# Side-chain substitutions in a minibinder against a DUF4158 domain

A binder to this site must cover a largely helical surface on which aliphatic and aromatic side chains lie among histidines, arginines and a lysine. Burying the nonpolar groups is favorable, but burying the polar ones costs them their water. The target is a DUF4158 domain-containing protein from Subtercola boreus, and the binder is a helical miniprotein of 66 residues.

Target sequence: MVHRLCSHKVRGDRNRLGFSLQLVTARHLGTFLEDPLDVPNAVVEHMAAQVGVAEPSCVNGYLDRRATRFEHQAEIAEVYGYVSYASAEAEMIDWLDGQAWTTGDQPKPLFYAAVGWLRARRVLLPGVTTLRDEVASVRKKAETRRSSPWTWCI

Starting binder: DYVDEVLEDLIVRFYLEAILRHRYLRVDGSPEARKRSKELLEELAQAIKDGDEEAGEKAFKEFLEL

A model of the two together, with the target as the first chain:
């Protein structure tokens, strides 16, 4: 009973649950996970209940077709209006430049400001190291401009 | 429909947002902060399992102070 009914339903249920996990990840983490199933079982079970999937373990086959993950990511981005980091990077840098002189030597407040700015615009977050390095670069540029002889010669 | 926020849940939101902050602590955080953040992520996962929104909010607020 359970195996036959679950197997028949699994293909639809599997994709429905996998899509929902990627959607909630984009919405609340701000980007897609490299492995969309790399979340606690409690989260998977909770989402399965919300989307009407009786057997959450069916999602374990979600990644069997490599293309499915990327097709769902593209659909989520198109339908919900997420854009690439590359498309917003320059505007973020300009905004952060205005913020940089208030943060001192600790990058934590500027990093969180960058995350907040990107998420508010539905920009998919880059890797943490990429964003940290960008924030550090913005801080270095601000420090260099303050120390420039040309700034003092105006 | 996928356009609507049919999948919204406060405790799941707290957990996923905490993951992002935990990854930052892995790069720039102290060993003590990283250890505490991992414990708090476990508390958030337990709150999801229990359906305990108050416990989840409390753990997330502590996470924000790390």
């Amino acid at each position: 009973m359970v195996h036959r009914l679950c197997s028949h339903k699994v293909r639809g249920d599997r994709n429905r649950l996998g899509f929902s996990l990627q959607l909630v990840t984009a919405r609340h983490l701000g980007t897609f996970l490299e492995d969309p199933l790399d979340v606690p079982n409690a989260v998977v079970e909770h989402m399965a209940a919300q989307v009407g999937v009786a057997e959450p373990s069916c999602v374990n086959g979600y990644l069997d077709r490599r293309a499915t993950r990327f097709e769902h990511q593209a659909e989520i981005a198109e339908v919900y209006g997420y854009v690439s980091y590359a498309s917003a990077e320059a505007e973020m840098i300009d905004w952060l430049d205005g913020q940089a002189w208030t943060t001192g030597d600790q990058p934590k407040p500027l990093f969180y400001a960058a995350v907040g700015w990107l998420r508010a615009r539905r920009v998919l977050l880059p890797g943490v190291t990429t964003l940290r390095d960008e924030v550090a670069s913005v801080r270095k540029k601000a420090e260099t401009r303050r120390s420039s002889p040309w700034t003092w010669c105006i | 429909d996928y356009v609507d926020e049919v999948l919204e849940d406060l405790i799941v939101r707290f957990y996923l947002e905490a993951i992002l902050r935990h990854r930052y602590l892995r790069v720039d955080g102290s060993p003590e902060a990283r250890k505490r953040s991992k414990e708090l992520l476990e508390e958030l996962a337990q709150a999801i399992k229990d359906g305990d929104e108050e416990a989840g909010e409390k753990a997330f607020k502590e996470f924000l102070e790390l």

All structures and binding effects described here are computed, and none rests on an experimental measurement. Substitutions are always in the binder. Each design is compared with the parent sequence, the best one up to that point, which is initially the starting binder.

## Helix 2 and the N-terminal segment

Design 1 changes aspartate 4 to tyrosine and leucine 16 to serine, and predicted binding is much weaker. In the parent, Asp4 only grazes target Arg27, while Leu16 of helix 2 rests against target Val24 and His28. The model cannot place the variant reliably. A small hydroxyl side chain would plausibly leave that patch uncovered, although the tyrosine may also contribute.

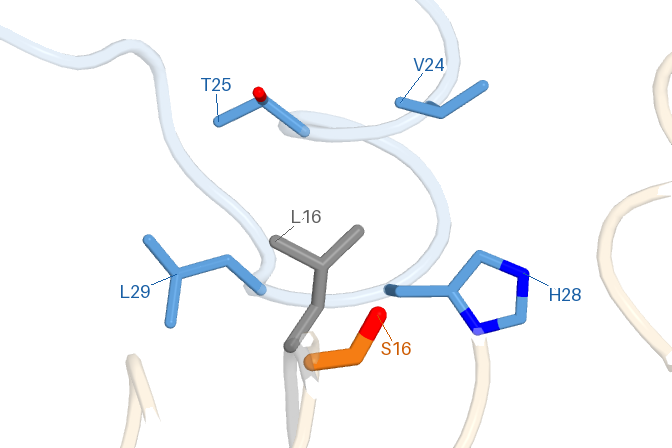
Leucine 16 to serine near target Val24, His28 and Leu29, with the old side chain in gray, the new one in orange and target residues in blue. Only one of the repeated predictions is pictured each time, with dashes for its possible hydrogen bonds; the text follows the consensus of the predictions, so the two can differ.

Design 2, with aspartate 9 to asparagine and valine 12 to isoleucine, has reduced predicted binding. Both original residues touch target His46, and Asp9, in the loop before helix 2, hydrogen bonds to it. No dependable complex emerges. The neutral amide may be a poorer partner for histidine than the carboxylate, or the larger isoleucine may fit badly.

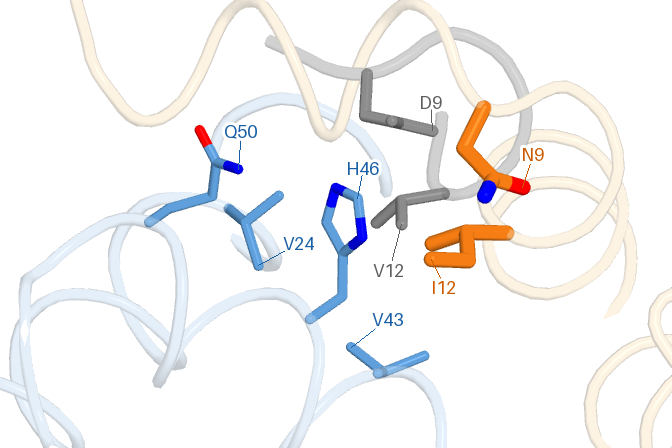
Valine 12 to isoleucine and aspartate 9 to asparagine, with target Val24, Val43, His46 and Gln50.

Changing aspartate 9 to tyrosine and leucine 20 to tryptophan in design 3 is predicted to be strongly deleterious. The binder's position becomes uncertain. The carboxylate facing target His46 is gone, and an indole may be too bulky for the space that Leu20 fills against target Val115 and Leu125.

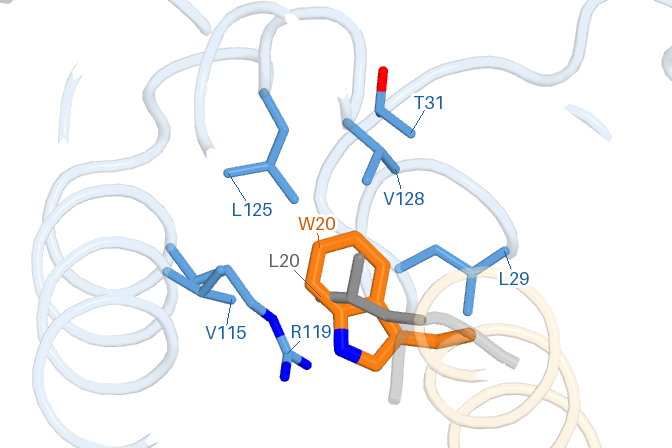
Leucine 20 to tryptophan, with target Val115, Arg119 and Leu125.

Design 4 combines leucine 7 to alanine, aspartate 9 to glutamate, leucine 16 to methionine and tyrosine 24 to asparagine. It is far less likely to bind, by the model, which finds no settled arrangement. Parent Leu7 covers target Leu23 and Met47, and Tyr24 lies against target Lys108 and Phe111. Shrinking both probably sacrifices buried surface at opposite ends of the site, while the other substitutions alter the partners of target His46 and Val24.

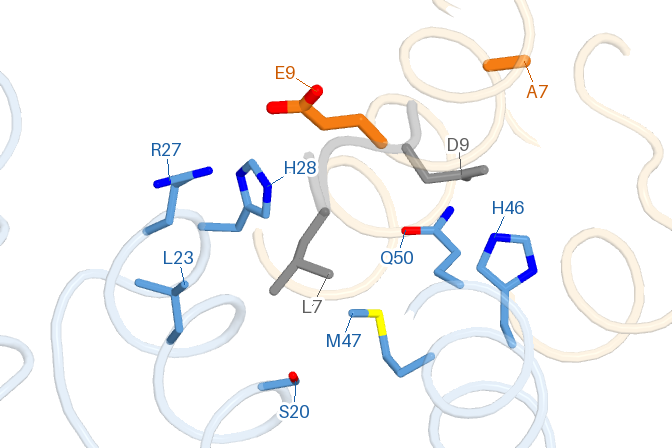
Leucine 7 to alanine and aspartate 9 to glutamate, laid onto the parent's pose near target Leu23, His46 and Met47.

Design 5 introduces aspartate 1 to threonine, valine 3 to arginine, glutamate 8 to leucine and arginine 13 to leucine, and predicted binding is greatly reduced. Of the original residues, only Arg13 makes a substantial contact, with target His28; Glu8 brushes target Arg27 and His28. The variant has no reliable placement, and these sparse contacts do not explain so large a loss.

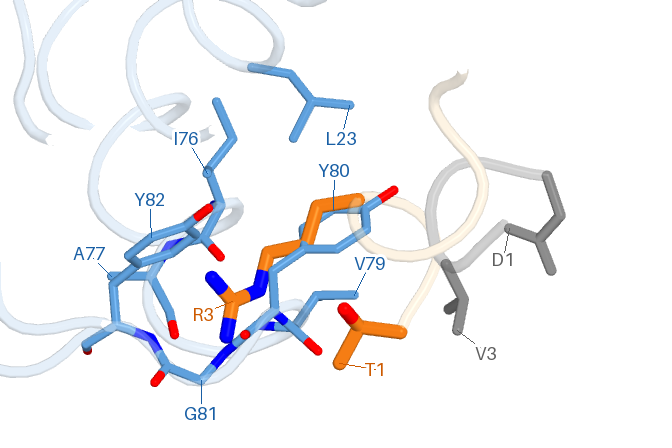
Valine 3 to arginine and aspartate 1 to threonine, superimposed on the parent's pose near target Leu23, Tyr80 and Tyr82.

## The length of helix 2 and adjoining helices

Design 6 changes tyrosine 2 to serine, glutamate 8 to asparagine, valine 12 to leucine and valine 27 to isoleucine. Predicted binding is much stronger. Where Val12 met target His46, Leu12 reaches target Val24 and Val43. At the other end of helix 2, Ile27 trades target Arg132 for Val128 and Thr129, and binder Tyr24 also gains Val128. Ser2 and Asn8 make no persistent contact. Longer aliphatic side chains reaching nonpolar surface are a likely explanation, though no substitution is isolated. This design becomes the parent sequence.

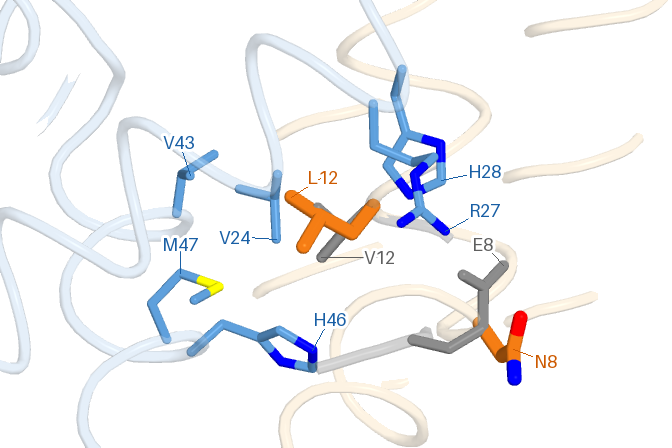
Valine 12 to leucine and glutamate 8 to asparagine, with target Val24, Arg27, Val43 and His46.

With glutamate 17 to glutamine and lysine 49 to arginine, design 7 has much weaker predicted binding. Parent Glu17 touches target His28 and forms a salt bridge with target Arg119, whereas Lys49 in helix 3 only skims target Ala42. Glutamine cannot keep the ion pair, but without a trustworthy modelled complex either substitution could be responsible.

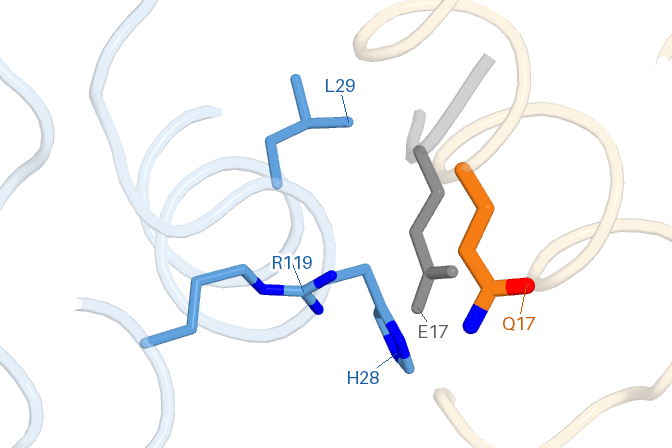
Glutamate 17 to glutamine, with target His28, Leu29 and Arg119.

In design 8, valine 6 to leucine and leucine 16 to phenylalanine improve predicted binding. Val6 in helix 1 touched target Met47; Leu6 adds target Val24, Gln50 and Val51. Phe16 keeps target Val24 and His28 and extends to Thr25, Leu29, Val39 and Val43, suggesting that the flat ring fills space that leucine left open. Binder Asp9 also gains a hydrogen bond to target Gln50. Both substitutions are carried into the parent sequence.

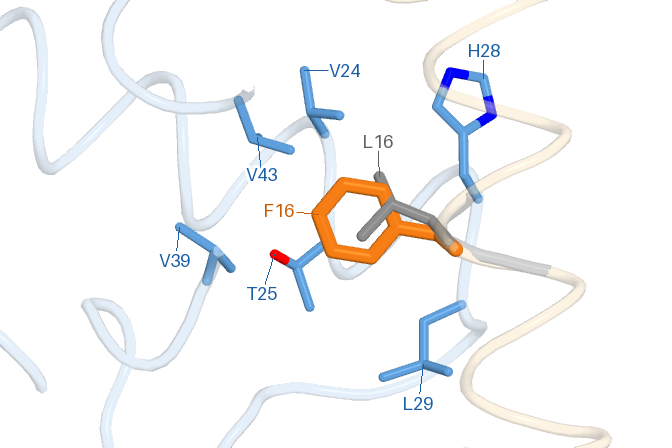
Leucine 16 to phenylalanine among target Val24, Thr25, His28, Leu29, Val39 and Val43.

## Helix 3 and the aromatic contacts

Design 9 carries tyrosine 24 to phenylalanine, isoleucine 27 to asparagine, alanine 45 to arginine and lysine 49 to phenylalanine. Predicted binding is sharply reduced. Phe24 keeps target Lys108 and Phe111 but loses Val128, and Asn27 gives up target Thr129 while gaining a backbone hydrogen bond with Arg132. Positions 45 and 49 keep their partners. Elsewhere, binder Asp28 loses its salt bridge to target Arg132, Phe16 loses target Val43, and Ile48 loses target His46. The loosening thus appears to extend across the interface.

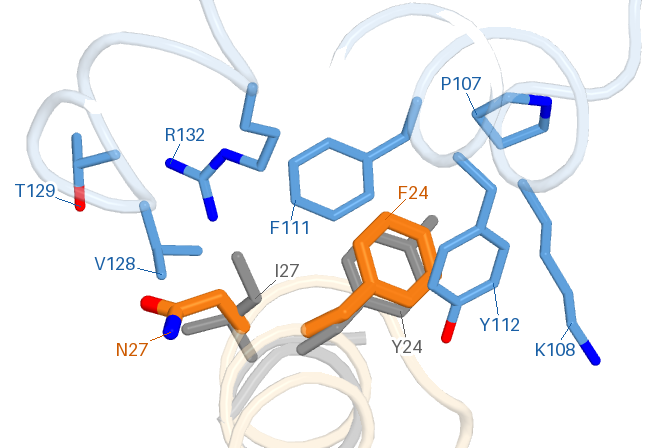
Tyrosine 24 to phenylalanine and isoleucine 27 to asparagine, with target Lys108, Phe111, Val128 and Arg132.

Design 10 makes the substitutions leucine 6 to serine, aspartate 9 to tyrosine, tyrosine 24 to aspartate and lysine 49 to tryptophan. It is much less likely to bind, by the model, and its docking is unresolved. Polar groups replace the side chains covering target Met47 and Phe111, which probably carries a desolvation cost. The carboxylate that bonded to target His46 and Gln50 is also removed.

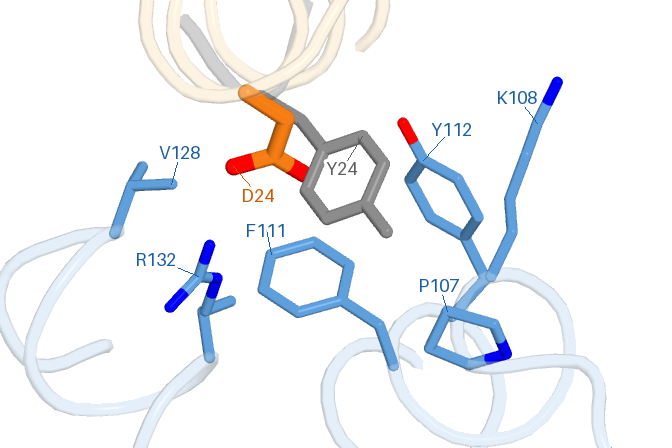
Tyrosine 24 to aspartate, laid onto the parent's pose near target Lys108, Phe111 and Val128.

In design 11, leucine 7 to valine, phenylalanine 16 to tryptophan, arginine 21 to lysine and alanine 45 to isoleucine are together predicted to be highly deleterious. No credible complex results. Tryptophan may overfill the pocket holding Phe16. The other substitutions could also disturb contacts: Leu7 with target Leu23 and Arg27, Arg21 with target Tyr112, and Ala45 with target Pro40.

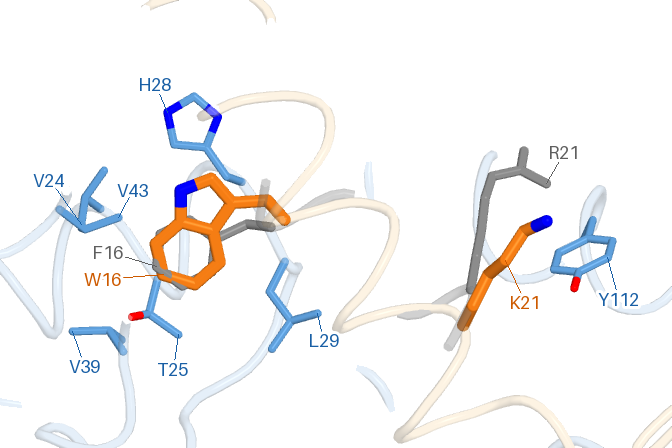
Phenylalanine 16 to tryptophan and arginine 21 to lysine, with target Val24, His28, Leu29 and Tyr112.

Design 12 changes glutamate 17 to glutamine, isoleucine 27 to valine, alanine 55 to arginine and phenylalanine 60 to tyrosine. Predicted binding is essentially unchanged, and the parent is retained. Gln17 loses the salt bridge to target Arg119, and Val27 keeps target Val128 but not Thr129. The two helix 4 positions stay off the target. The ion pair therefore seems dispensable here, which shifts suspicion in design 7 toward Arg49.

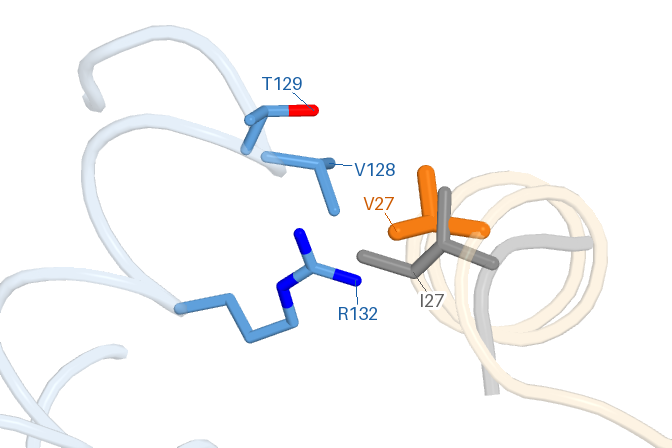
Isoleucine 27 to valine, with target Val128, Thr129 and Arg132.

Predicted binding is far weaker for design 13, which has isoleucine 48 to valine and lysine 49 to arginine. Ile48 lay against target Ala42, Val43 and His46, but neither new residue holds a contact. Helix 2 also rearranges, gaining some partners while binder Arg21 loses target Tyr112 and Arg23 loses target Val128. Valine may be too short to hold helix 3 against the target, but Arg49, shared with design 7, is also suspect.

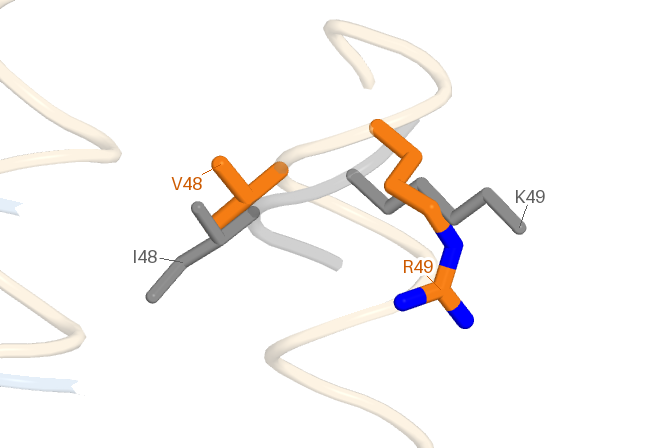
Isoleucine 48 to valine and lysine 49 to arginine, with the parent laid onto the new pose and no target residue near enough to draw.

Design 14 pairs glutamate 5 to phenylalanine with phenylalanine 16 to methionine, and predicted binding is greatly reduced. Phe5 leans on target Gln50, which Glu5 scarcely reached, and binder Asp9 loses its hydrogen bond there. Met16 retains target Val24, Thr25 and His28 but not Leu29, Val39 or Val43. A flexible thioether appears to fill this pocket less completely than a phenyl ring.

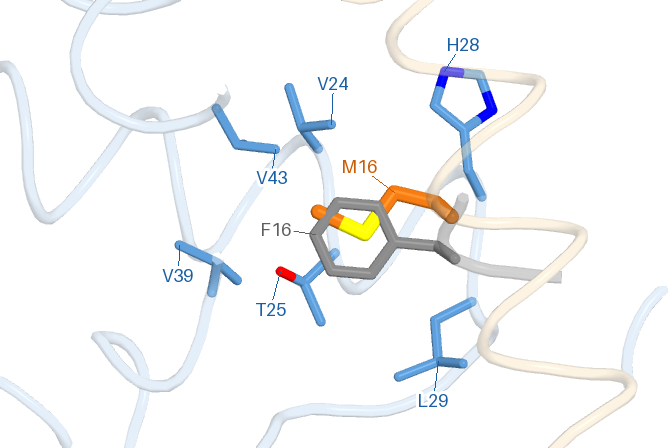
Phenylalanine 16 to methionine, with target Val24, His28, Leu29, Val39 and Val43.

## Helix 1 and the edges of the interface

Design 15 combines leucine 6 to alanine, tyrosine 24 to histidine, aspartate 28 to glutamate and leucine 66 to tyrosine. The set is predicted to be roughly neutral and is not carried forward. Ala6 keeps target Met47, loses Val24, Gln50 and Val51, and gains a backbone hydrogen bond with His28. His24 stays on target Phe111 and hydrogen bonds to Tyr112. Glu28 preserves the salt bridge to target Arg132, while Tyr66 drops the backbone bond with target Lys108. New polar contacts may offset the lost packing.

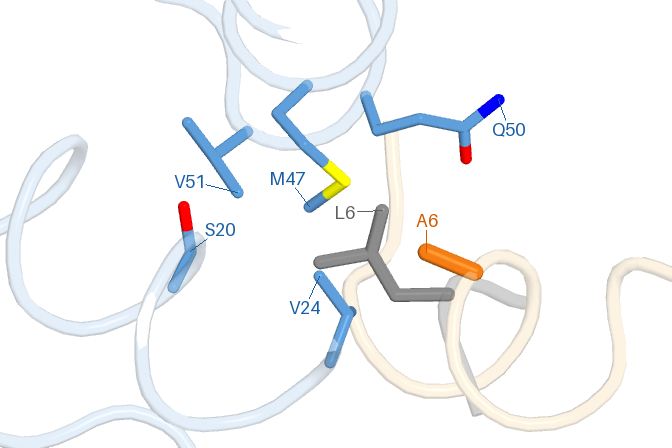
Leucine 6 to alanine, with target Val24, Met47, Gln50 and Val51.

For design 16, with glutamate 5 to arginine, leucine 7 to methionine, aspartate 28 to phenylalanine and alanine 45 to leucine, predicted binding is about the same, so the parent stands. Arg5 hydrogen bonds to target Gln50, Met7 adds target Tyr80, and Leu45 remains on target Pro40. Phe28 exchanges the salt bridge to target Arg132 for contact with Lys108 and Phe111. Binder Phe16 and Arg21 each lose a partner, so gains and losses may cancel.

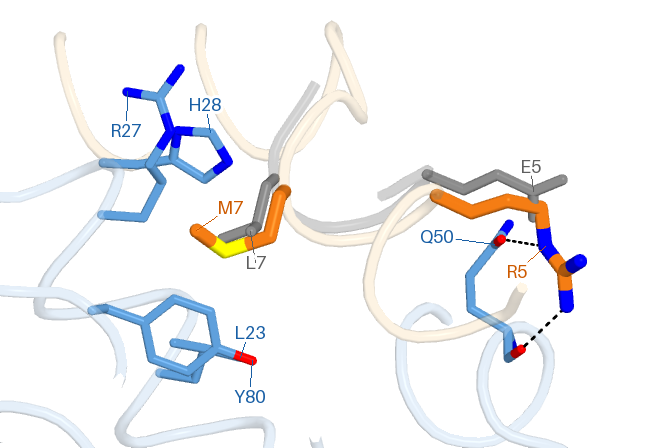
Leucine 7 to methionine and glutamate 5 to arginine, with target Leu23, Arg27, Gln50 and Tyr80.

Design 17 changes valine 3 to isoleucine, glutamate 5 to arginine, isoleucine 19 to valine and arginine 26 to serine. Predicted binding is stronger, and it becomes the parent sequence. Ile3 settles against target Leu23, which valine only brushed. Arg5 hydrogen bonds to target Gln50 as binder Asp9 releases it, and Leu7 gains a backbone bond with target Arg27. Val19 keeps target Leu29, and Ser26 makes no lasting contact. Better seating of helix 1 is plausible, although Arg5 also appeared in the neutral design 16.

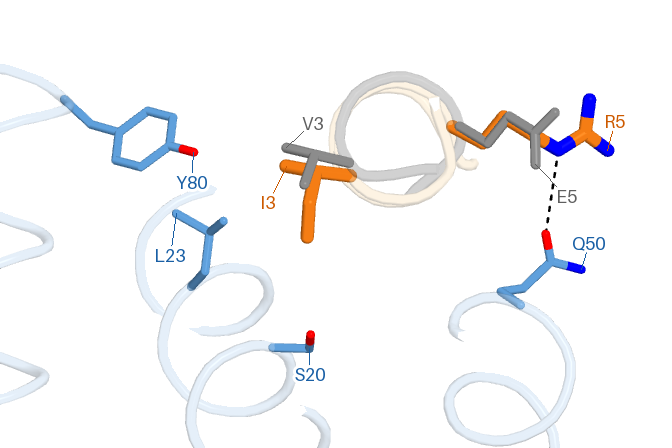
Valine 3 to isoleucine and glutamate 5 to arginine, with target Leu23, Gln50 and Tyr80.

Design 18, with isoleucine 3 to valine, isoleucine 11 to valine, tyrosine 15 to tryptophan and leucine 66 to asparagine, is less likely to bind, by the model. Val3 moves from target Leu23 to Tyr80, and binder Leu6 exchanges target His28, Met47 and Gln50 for Ser20 and Val51. Val11 touches target His46, Trp15 keeps tyrosine's partners, target Pro40 and Val43, and Asn66 loses the bond with target Lys108. A shift of helix 1 may underlie the decline.

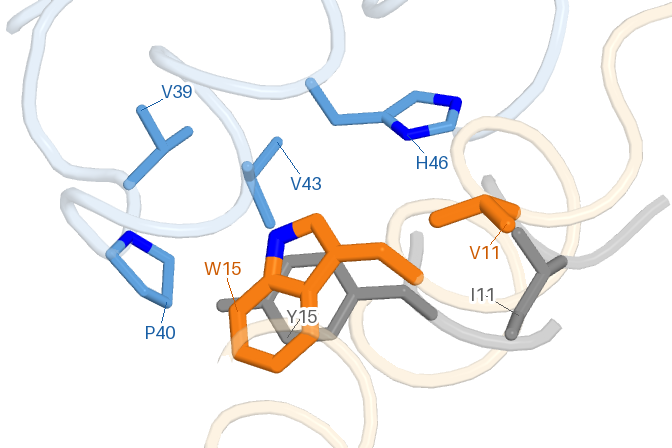
Tyrosine 15 to tryptophan and isoleucine 11 to valine, with target Val39, Pro40, Val43 and His46.

## The complete interface

Design 17 is the best overall, combining its own substitutions with those of designs 6 and 8. Its interface is modelled with confidence, and its predicted binding is much stronger than that of the starting binder.

Final binder: DSIDRLLNDLILRFYFEAVLRHRYLSIDGSPEARKRSKELLEELAQAIKDGDEEAGEKAFKEFLEL

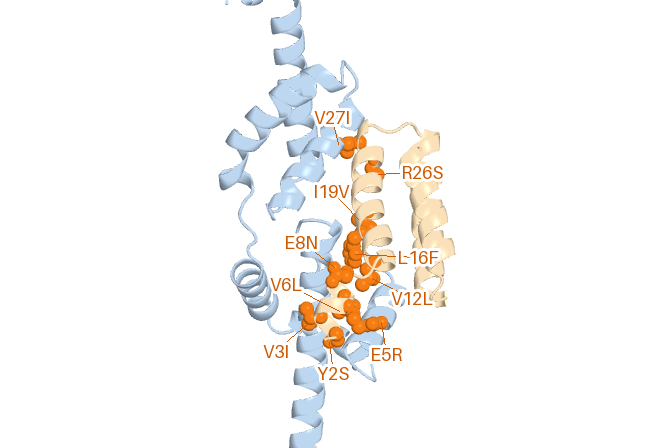
The final complex, with the target in pale blue, the binder in pale orange and side chains that differ from the start as orange spheres.

The predictions favor a nonpolar face on binder helix 2, centered on Phe16 in the pocket around target Val24, His28 and Leu29. Leu12 and Tyr15 flank it, and Leu20 covers target Val115 and Leu125. Near target Phe111 and Val128, the favored residues are tyrosine or possibly histidine at binder position 24 and isoleucine or valine at 27. Aliphatic side chains at 3, 6 and 7 suit target Leu23 and Met47, while Ile48 braces helix 3 against target Ala42, Val43 and His46. Among polar contacts, the predictions favor keeping binder Asp9 at target His46 and accept Arg5 at target Gln50, whereas the salt bridges from binder positions 17 and 28 each appear replaceable.

The predictions disfavor designs with serine, methionine or tryptophan at binder position 16, tryptophan at 20, asparagine or aspartate at 24, valine at 48, or any tested replacement of Asp9 or Lys49. Because every substitution is made alongside others, these preferences remain inferences from combinations.